Side-chain chemistry of a minibinder for an ArsR/SmtB family regulator

A surface that mixes hydrocarbon with charge poses a double problem: a binder must cover the nonpolar patches without stranding the neighbouring charges away from water. The largely helical site considered here, on a metalloregulator ArsR/SmtB family transcription factor from Gordonibacter sp., is such a surface. All structures and binding outcomes that follow are computed predictions, not measurements.

The target sequence is: MTRLRNEGMIFRASVMQKALGEPQRMRIMKILGSSGKHTHNVSDIAKLLDISQAATTKHLRILHDAGFVTRERVDSNIFYSVDQAGLREYRQVLDCGFKAQTTPCANHYHCETCPQNSTCNTNFQWDY

The starting 64-residue minibinder is: MSYLMKEFIKYIEENREDAKEYWKENGGKFDDKPPLDFLGEAKRQLSPKELEELKKFLDELVKN

Predicted structure:
């Protein structure tokens, strides 16, 4: 059995955490999390961060594609806000990922030779 | 190319031999039964167009 059969949640967790692992993107999440739904467009966010609109758009695209922000057109304006379903998924991914790790692996993560492979909680198999 | 698609391709490249073997074992399809499966995650997260592109990438990957 290949490693990849068991790594969907590791990948998803990594991708979501990488999207938040940049200070400017965390600042965007703080701004949007403290604000109403139709409050901030790209120009507003760029001014608050003191960076270009191009850089801001790049950050917002990453956050949007990872599932942390929504983009909504209202008339001629595009607004960004926190995606609450995305934040719920992120919390669930983290909770499931680290909830089952209570004991260090006795086989140094060499799962192919581990006598406890079929019953192991430490090979990052998470309930989804 | 979306952020997610770039990350899927990068992960496959970093795990190239495992990805080749798994794609062959899965019959060149994204249909997957285990809840934690990497290809199952691709099917859940990617659009149909992105899945078609990823299938082409993986099909080419397994052709020595």
């Amino acid at each position: 059995m290949t490693r990849l059969r068991n790594e969907g949640m590791i990948f998803r967790a990594s991708v979501m955490q990488k999207a938040l692992g940049e200070p400017q993107r965390m600042r965007i999440m703080k701004i949007l999390g403290s604000s109403g739904k139709h409050t901030h467009n790209v120009s507003d966010i760029a001014k608050l961060l003191d960076i270009s609109q191009a850089a801001t758009t790049k950050h917002l695209r990453i956050l949007h594609d990872a599932g942390f922000v929504t983009r909504e057109r209202v008339d001629s304006n595009i607004f960004y806000s926190v995606d609450q379903a995305g934040l719920r998924e992120y919390r669930q991914v983290l909770d499931c990922g680290f909830k089952a790790q209570t004991t260090p692996c006795a086989n140094h993560y060499h799962c192919e030779t581990c006598p406890q492979n079929s019953t192991c909680n430490t090979n990052f198999q998470w309930d989804y | 190319m979306s952020y997610l698609m770039k990350e899927f391709i990068k992960y496959i490249e970093e795990n190239r031999e495992d990805a080749k073997e798994y794609w062959k074992e899965n019959g060149g399809k994204f249909d997957d039964k285990p809840p934690l499966d990497f290809l199952g995650e691709a099917k859940r997260q990617l659009s149909p167009k992105e899945l078609e592109e990823l299938k082409k990438f993986l099909d080419e990957l397994v052709k020595n």

Each trial applies several mutations to the reference, the best design so far, which is initially this starting sequence. Mutations are always in the binder.

The first trial changes tyrosine 3 to lysine and arginine 44 to glutamine, giving a much worse predicted binder. In the reference, Tyr3 of the first helix lies against the target's Val15, Ala19, Ile62, Asp65 and Ala66, hydrogen bonding to the backbone of Val15 and Ala19. Arg44, in the third helix, rests on target Tyr128. The variant has no reliable pose, plausibly because a flexible, charged lysine cannot replace a ring in a mostly nonpolar pocket.

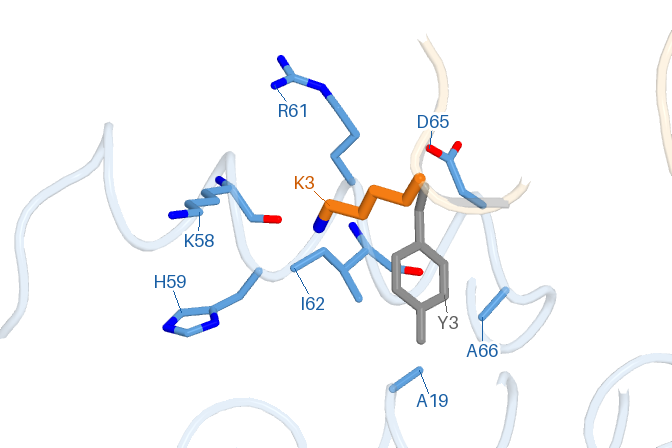
Tyrosine 3 (gray) to lysine (orange), overlaid on the reference pose near target Ala19, Ile62 and Asp65 (blue). Only one of the repeated predictions is pictured each time, with dashes for its possible hydrogen bonds; the discussion ignores those that don't recur across predictions.

Our model suggests that tyrosine 3 to valine, with aspartate 18 to histidine, greatly hinders recognition of the target. No dependable pose emerges. Valine is nonpolar but probably too short to reach the backbone that tyrosine bonds to. Replacing Asp18, which touches target Leu4 from the second helix, may also contribute.

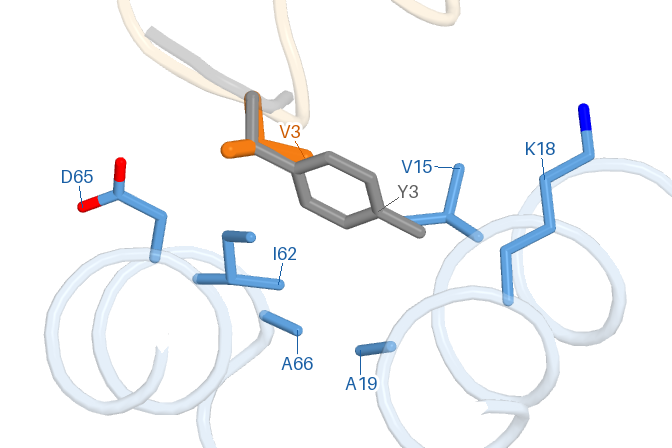
Tyrosine 3 to valine, with target Val15, Ala19 and Ile62.

The model suggests that leucine 36 to phenylalanine, with glutamine 45 to glutamate, leaves affinity lower than before. Leu36, in a loop, lies against target Trp126 and Tyr128, and Gln45 against target Arg12. An added ring and an acid look complementary to these partners, but the variant's placement is uncertain and the contacts do not explain the loss.

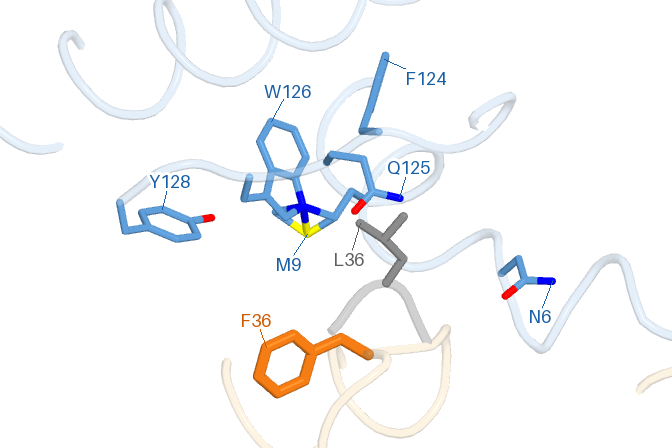
Leucine 36 to phenylalanine, with target Met9, Trp126 and Tyr128.

Trial four combines tyrosine 11 to phenylalanine with glutamate 41 to leucine: a better predicted binder. The binder's new Phe11 keeps its packing against the target's Leu4 and Phe11 but gives up a hydrogen bond to target Glu7. Leu41, in the third helix, still covers target Gly8 and Arg12, shedding both a salt bridge to Arg12 and an unfavorable approach to target Glu89. Nonpolar packing may be worth more here than the lost polar bonds, though neither mutation can be credited alone. Both enter the reference.

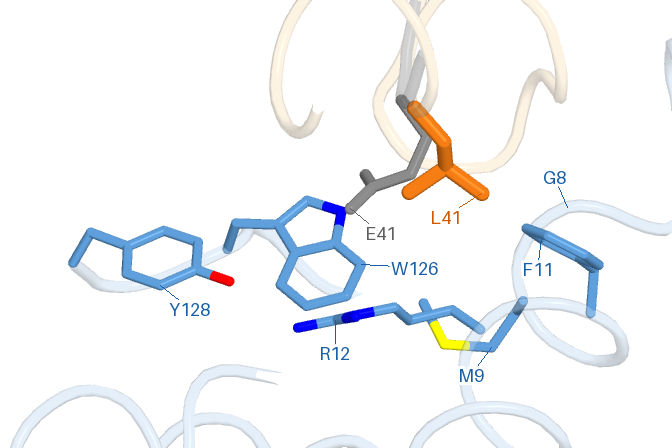
Glutamate 41 to leucine, with target Gly8, Phe11 and Arg12.

Our model suggests that glutamate 7 to leucine, leucine 36 to phenylalanine and arginine 44 to tyrosine together severely impair recognition. The binder's Glu7 lies across target Phe11 and Val15 and pairs with target Lys18, a salt bridge that leucine cannot form. Leu36 in this reference touches target Met9 and shares a backbone hydrogen bond with Gly8, while Arg44 only grazes the target. Without a credible pose, the lost bridge and a crowded loop both remain possible causes.

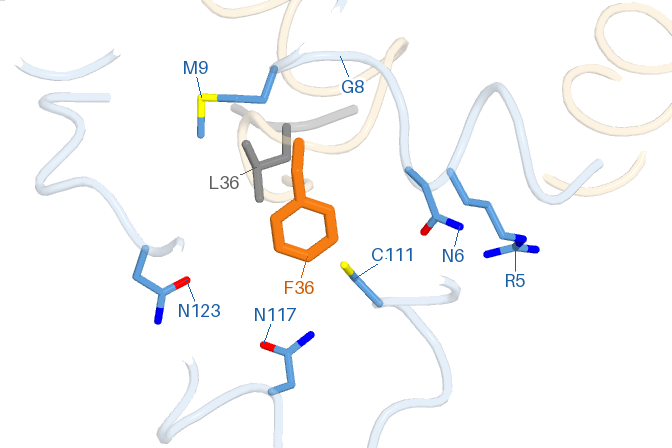
Leucine 36 to phenylalanine, with target Gly8 and Met9.

The model suggests that lysine 10 to glutamate, glutamate 13 to lysine and glutamine 45 to aspartate leave affinity far higher than before. Lys10, in the first helix, sits close to the like charge of target Lys18; Glu10 removes that repulsion without making a lasting contact. Position 13 stays clear of the target, and Asp45 only brushes target Arg12, losing the glutamine's hydrogen bond. Relief of repulsion is a reasonable but untested explanation. All three mutations are carried forward.

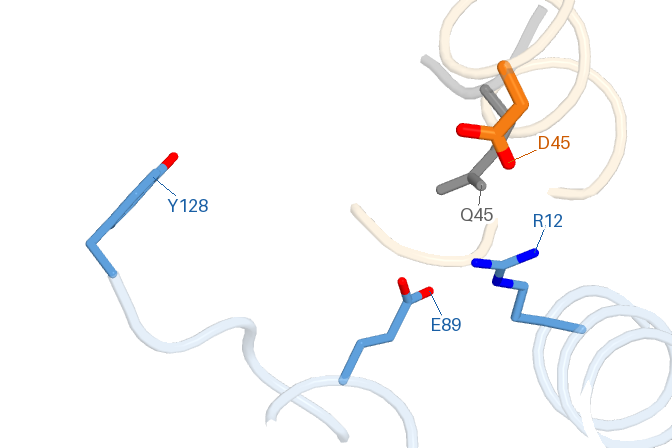
Glutamine 45 to aspartate, with target Arg12 and Glu89.

Trial seven changes leucine 4 to tyrosine and phenylalanine 8 to methionine, yielding a far poorer predicted binder. The binder's Leu4 rests on target Asp65, whereas Tyr4 lies against the target's Phe11, Arg12 and Val15. Met8 still touches target Phe11, as Phe8 does. The new packing does not compensate, perhaps because methionine fits the target's ring less well than another aromatic group.

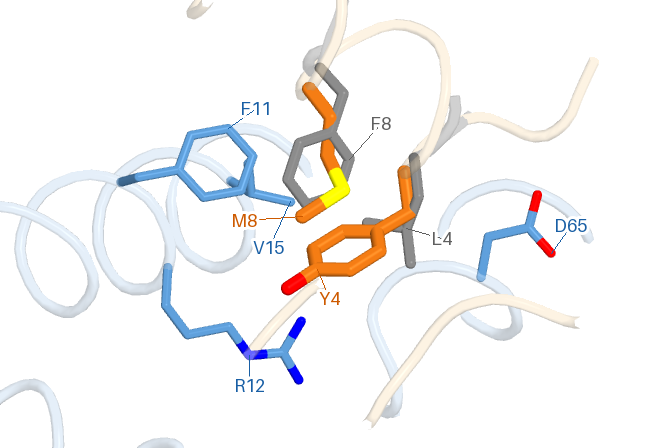
Leucine 4 to tyrosine and phenylalanine 8 to methionine, with target Phe11, Arg12, Val15 and Asp65.

Our model suggests that leucine 4 to lysine, with phenylalanine 11 to leucine, strongly hinders recognition. Lysine might be expected to pair with target Asp65, but no trustworthy pose supports this. The binder's Phe11 spans the target's Leu4, Glu7 and Phe11, and a smaller leucine may leave that patch poorly covered.

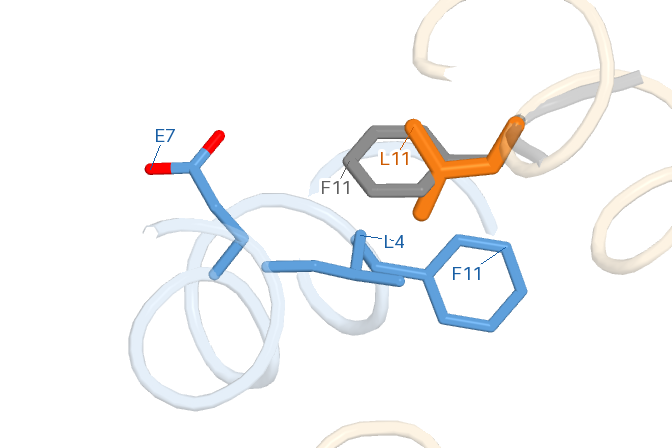
Phenylalanine 11 to leucine, overlaid on the reference pose near target Leu4, Glu7 and Phe11.

The model suggests that tyrosine 3 to arginine, asparagine 15 to isoleucine and aspartate 18 to glutamine leave affinity much lower. The variant cannot be placed with confidence. In the reference, Asn15 touches target Leu4 from a loop and Asp18 skims the target's N-terminus. Tyr3 has far more to lose, and arginine probably suits its pocket no better than lysine.

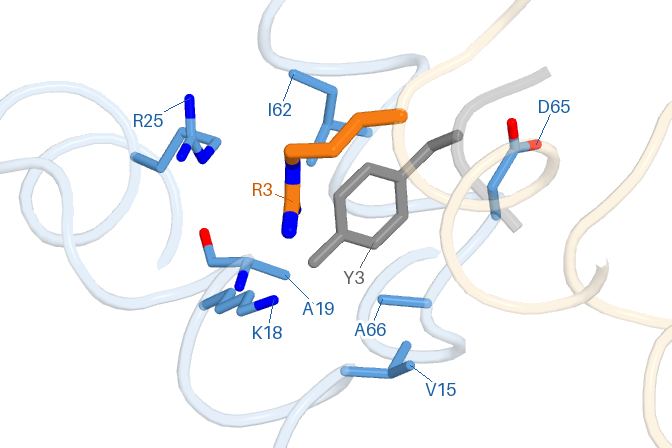
Tyrosine 3 to arginine, overlaid on the reference pose near target Val15, Ala19 and Asp65.

Trial ten pairs serine 2 to histidine with tyrosine 22 to glutamate: a worse predicted binder. Position 2 hardly reaches target Asp65 in either form. Tyr22, in the second helix, lies on target Thr2 and Arg5, whereas Glu22 forms a salt bridge with target Arg3 and hydrogen bonds to the backbone of Leu4 and Arg5. These gains do not explain the decline, although exposed polar bonds may repay less than ring packing.

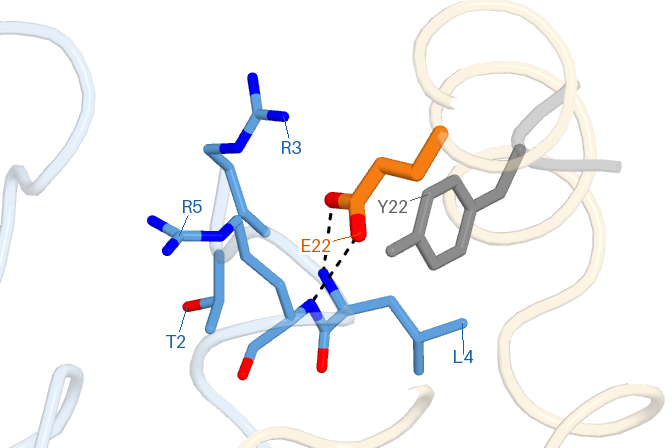
Tyrosine 22 to glutamate, with target Thr2, Arg3, Leu4 and Arg5.

Our model suggests that glutamate 21 to alanine, with aspartate 37 to phenylalanine, enhances recognition. Ala21 relinquishes most of the glutamate's contact with target Thr2. In the loop, Asp37 only grazes target Arg5 and Gly8, while Phe37 settles against Arg5, whose long, flat-ended side chain can suit an aromatic partner. The binder's Asp18 also gains hydrogen bonds to the backbone of target Arg3 and Leu4. Either change could underlie the gain, and both mutations join the reference.

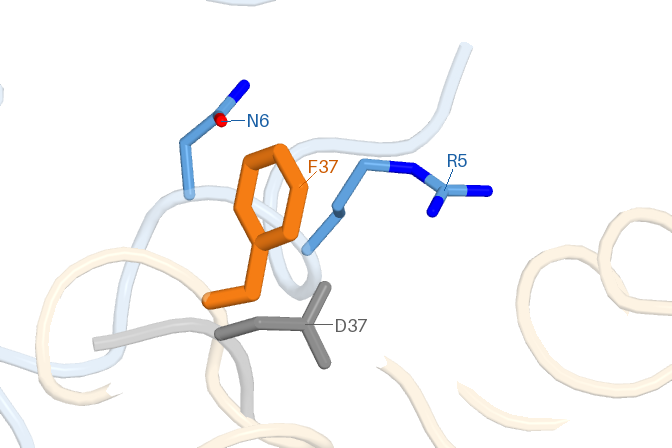
Aspartate 37 to phenylalanine, with target Arg5 and Asn6.

The model suggests that glutamate 7 to lysine, with phenylalanine 38 to glutamine, leaves affinity far below that of the reference. No convincing pose remains. The first mutation would turn the salt bridge with target Lys18 into a repulsion. The second puts a polar amide where a ring in the third helix covers the target's Leu4 and Phe11.

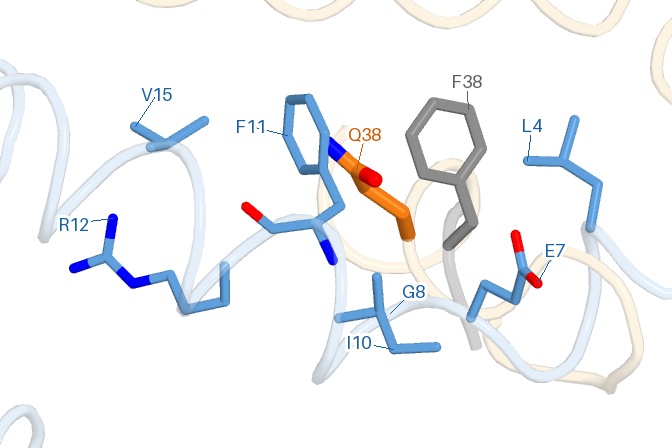
Phenylalanine 38 to glutamine, overlaid on the reference pose near target Leu4 and Phe11.

Trial thirteen changes leucine 4 to alanine and leucine 41 to methionine, for a much weaker predicted binder with no settled pose. Alanine would shorten the contact with target Asp65, and methionine replaces a branched side chain over target Gly8 and Arg12 with a more flexible one. Both remain nonpolar, so shape may matter as well as hydrophobicity.

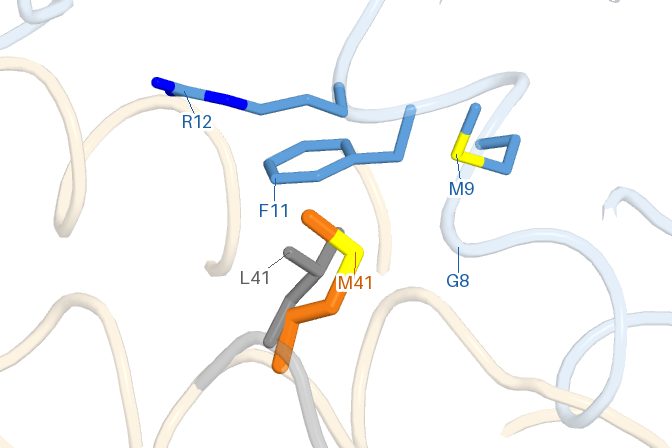
Leucine 41 to methionine, overlaid on the reference pose near target Gly8 and Arg12.

Our model suggests that leucine 41 to phenylalanine, with arginine 44 to glutamine, sharply reduces recognition. The binding geometry is again uncertain. A ring may be too bulky for the space over target Gly8. Glutamine would relieve Arg44's proximity to target Arg12, but would also forfeit the salt bridge it now makes with target Glu89.

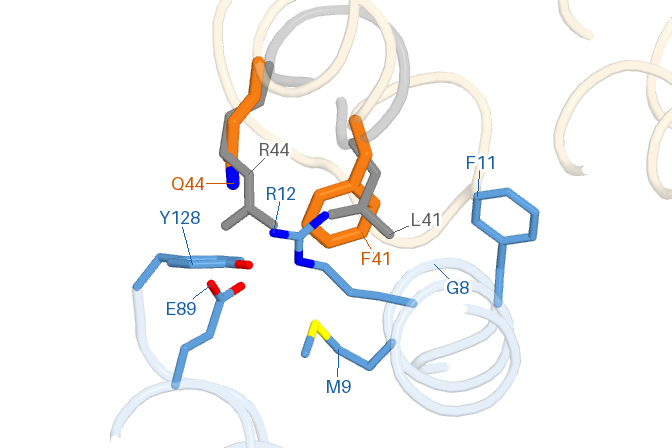
Leucine 41 to phenylalanine and arginine 44 to glutamine, with target Gly8, Arg12 and Glu89.

The model suggests that tyrosine 3 to leucine, with leucine 36 to lysine, leaves affinity greatly diminished. The pose is unresolved. Leu36 holds target Gly8 through its backbone, which lysine could in principle do too. Suspicion therefore falls on position 3, where leucine lacks both the ring and the hydroxyl that engage target Val15 and Ala19.

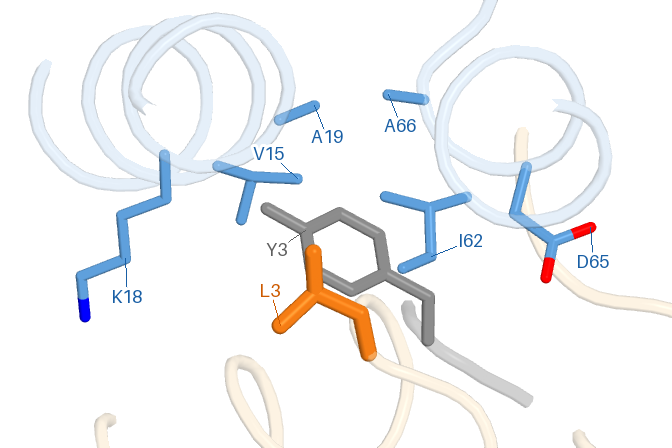
Tyrosine 3 to leucine, with target Val15, Ala19 and Ile62.

Trial sixteen combines glutamate 7 to glutamine with phenylalanine 8 to methionine: a far worse predicted binder, lacking a reliable pose. Glutamine keeps the glutamate's shape but not the charge that pairs with target Lys18, and methionine removes a ring from beside target Phe11. Either loss could be responsible.

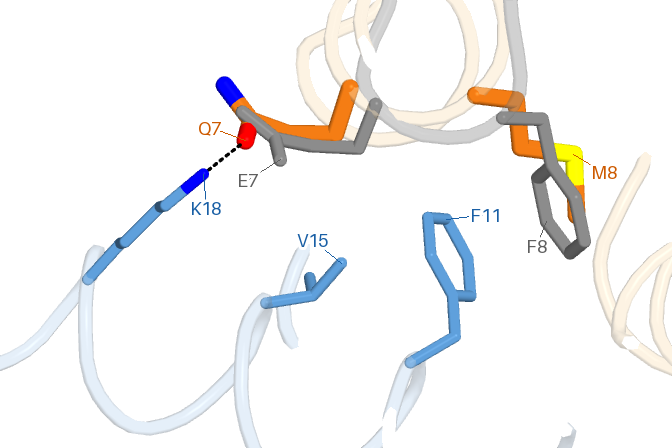
Glutamate 7 to glutamine and phenylalanine 8 to methionine, with target Phe11, Val15 and Lys18.

The best design comes from trial eleven. It carries Glu10, Phe11, Lys13, Ala21, Phe37, Leu41 and Asp45, has a confidently modelled interface, and is predicted to bind far better than the starting design.

Its sequence is: MSYLMKEFIEFIKENREDAKAYWKENGGKFDDKPPLFFLGLAKRDLSPKELEELKKFLDELVKN

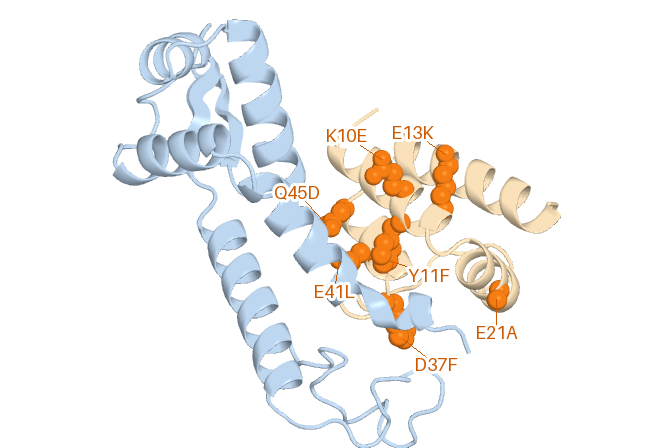
The final complex, with the target pale blue, the binder pale orange and the mutated side chains as orange spheres.

Although no mutation is tested alone, the predictions favor a consistent arrangement. The binder's first helix should offer tyrosine at 3 for the pocket around target Val15, Ala19 and Ile62, leucine at 4 beside target Asp65, and glutamate at 7 for target Lys18, with no positive charge at 10. Phenylalanines at 8, 11 and 38 cover the patch formed by the target's Leu4 and Phe11, while Tyr22 and Phe37 flank target Arg5. Leucine is favored at 36 and 41, near target Gly8, and Arg44 pairs with target Glu89. The predictions argue against replacing these rings with aliphatic or polar groups, removing the charge at 7, and resizing the leucines, even where a substitute seems to offer new contacts.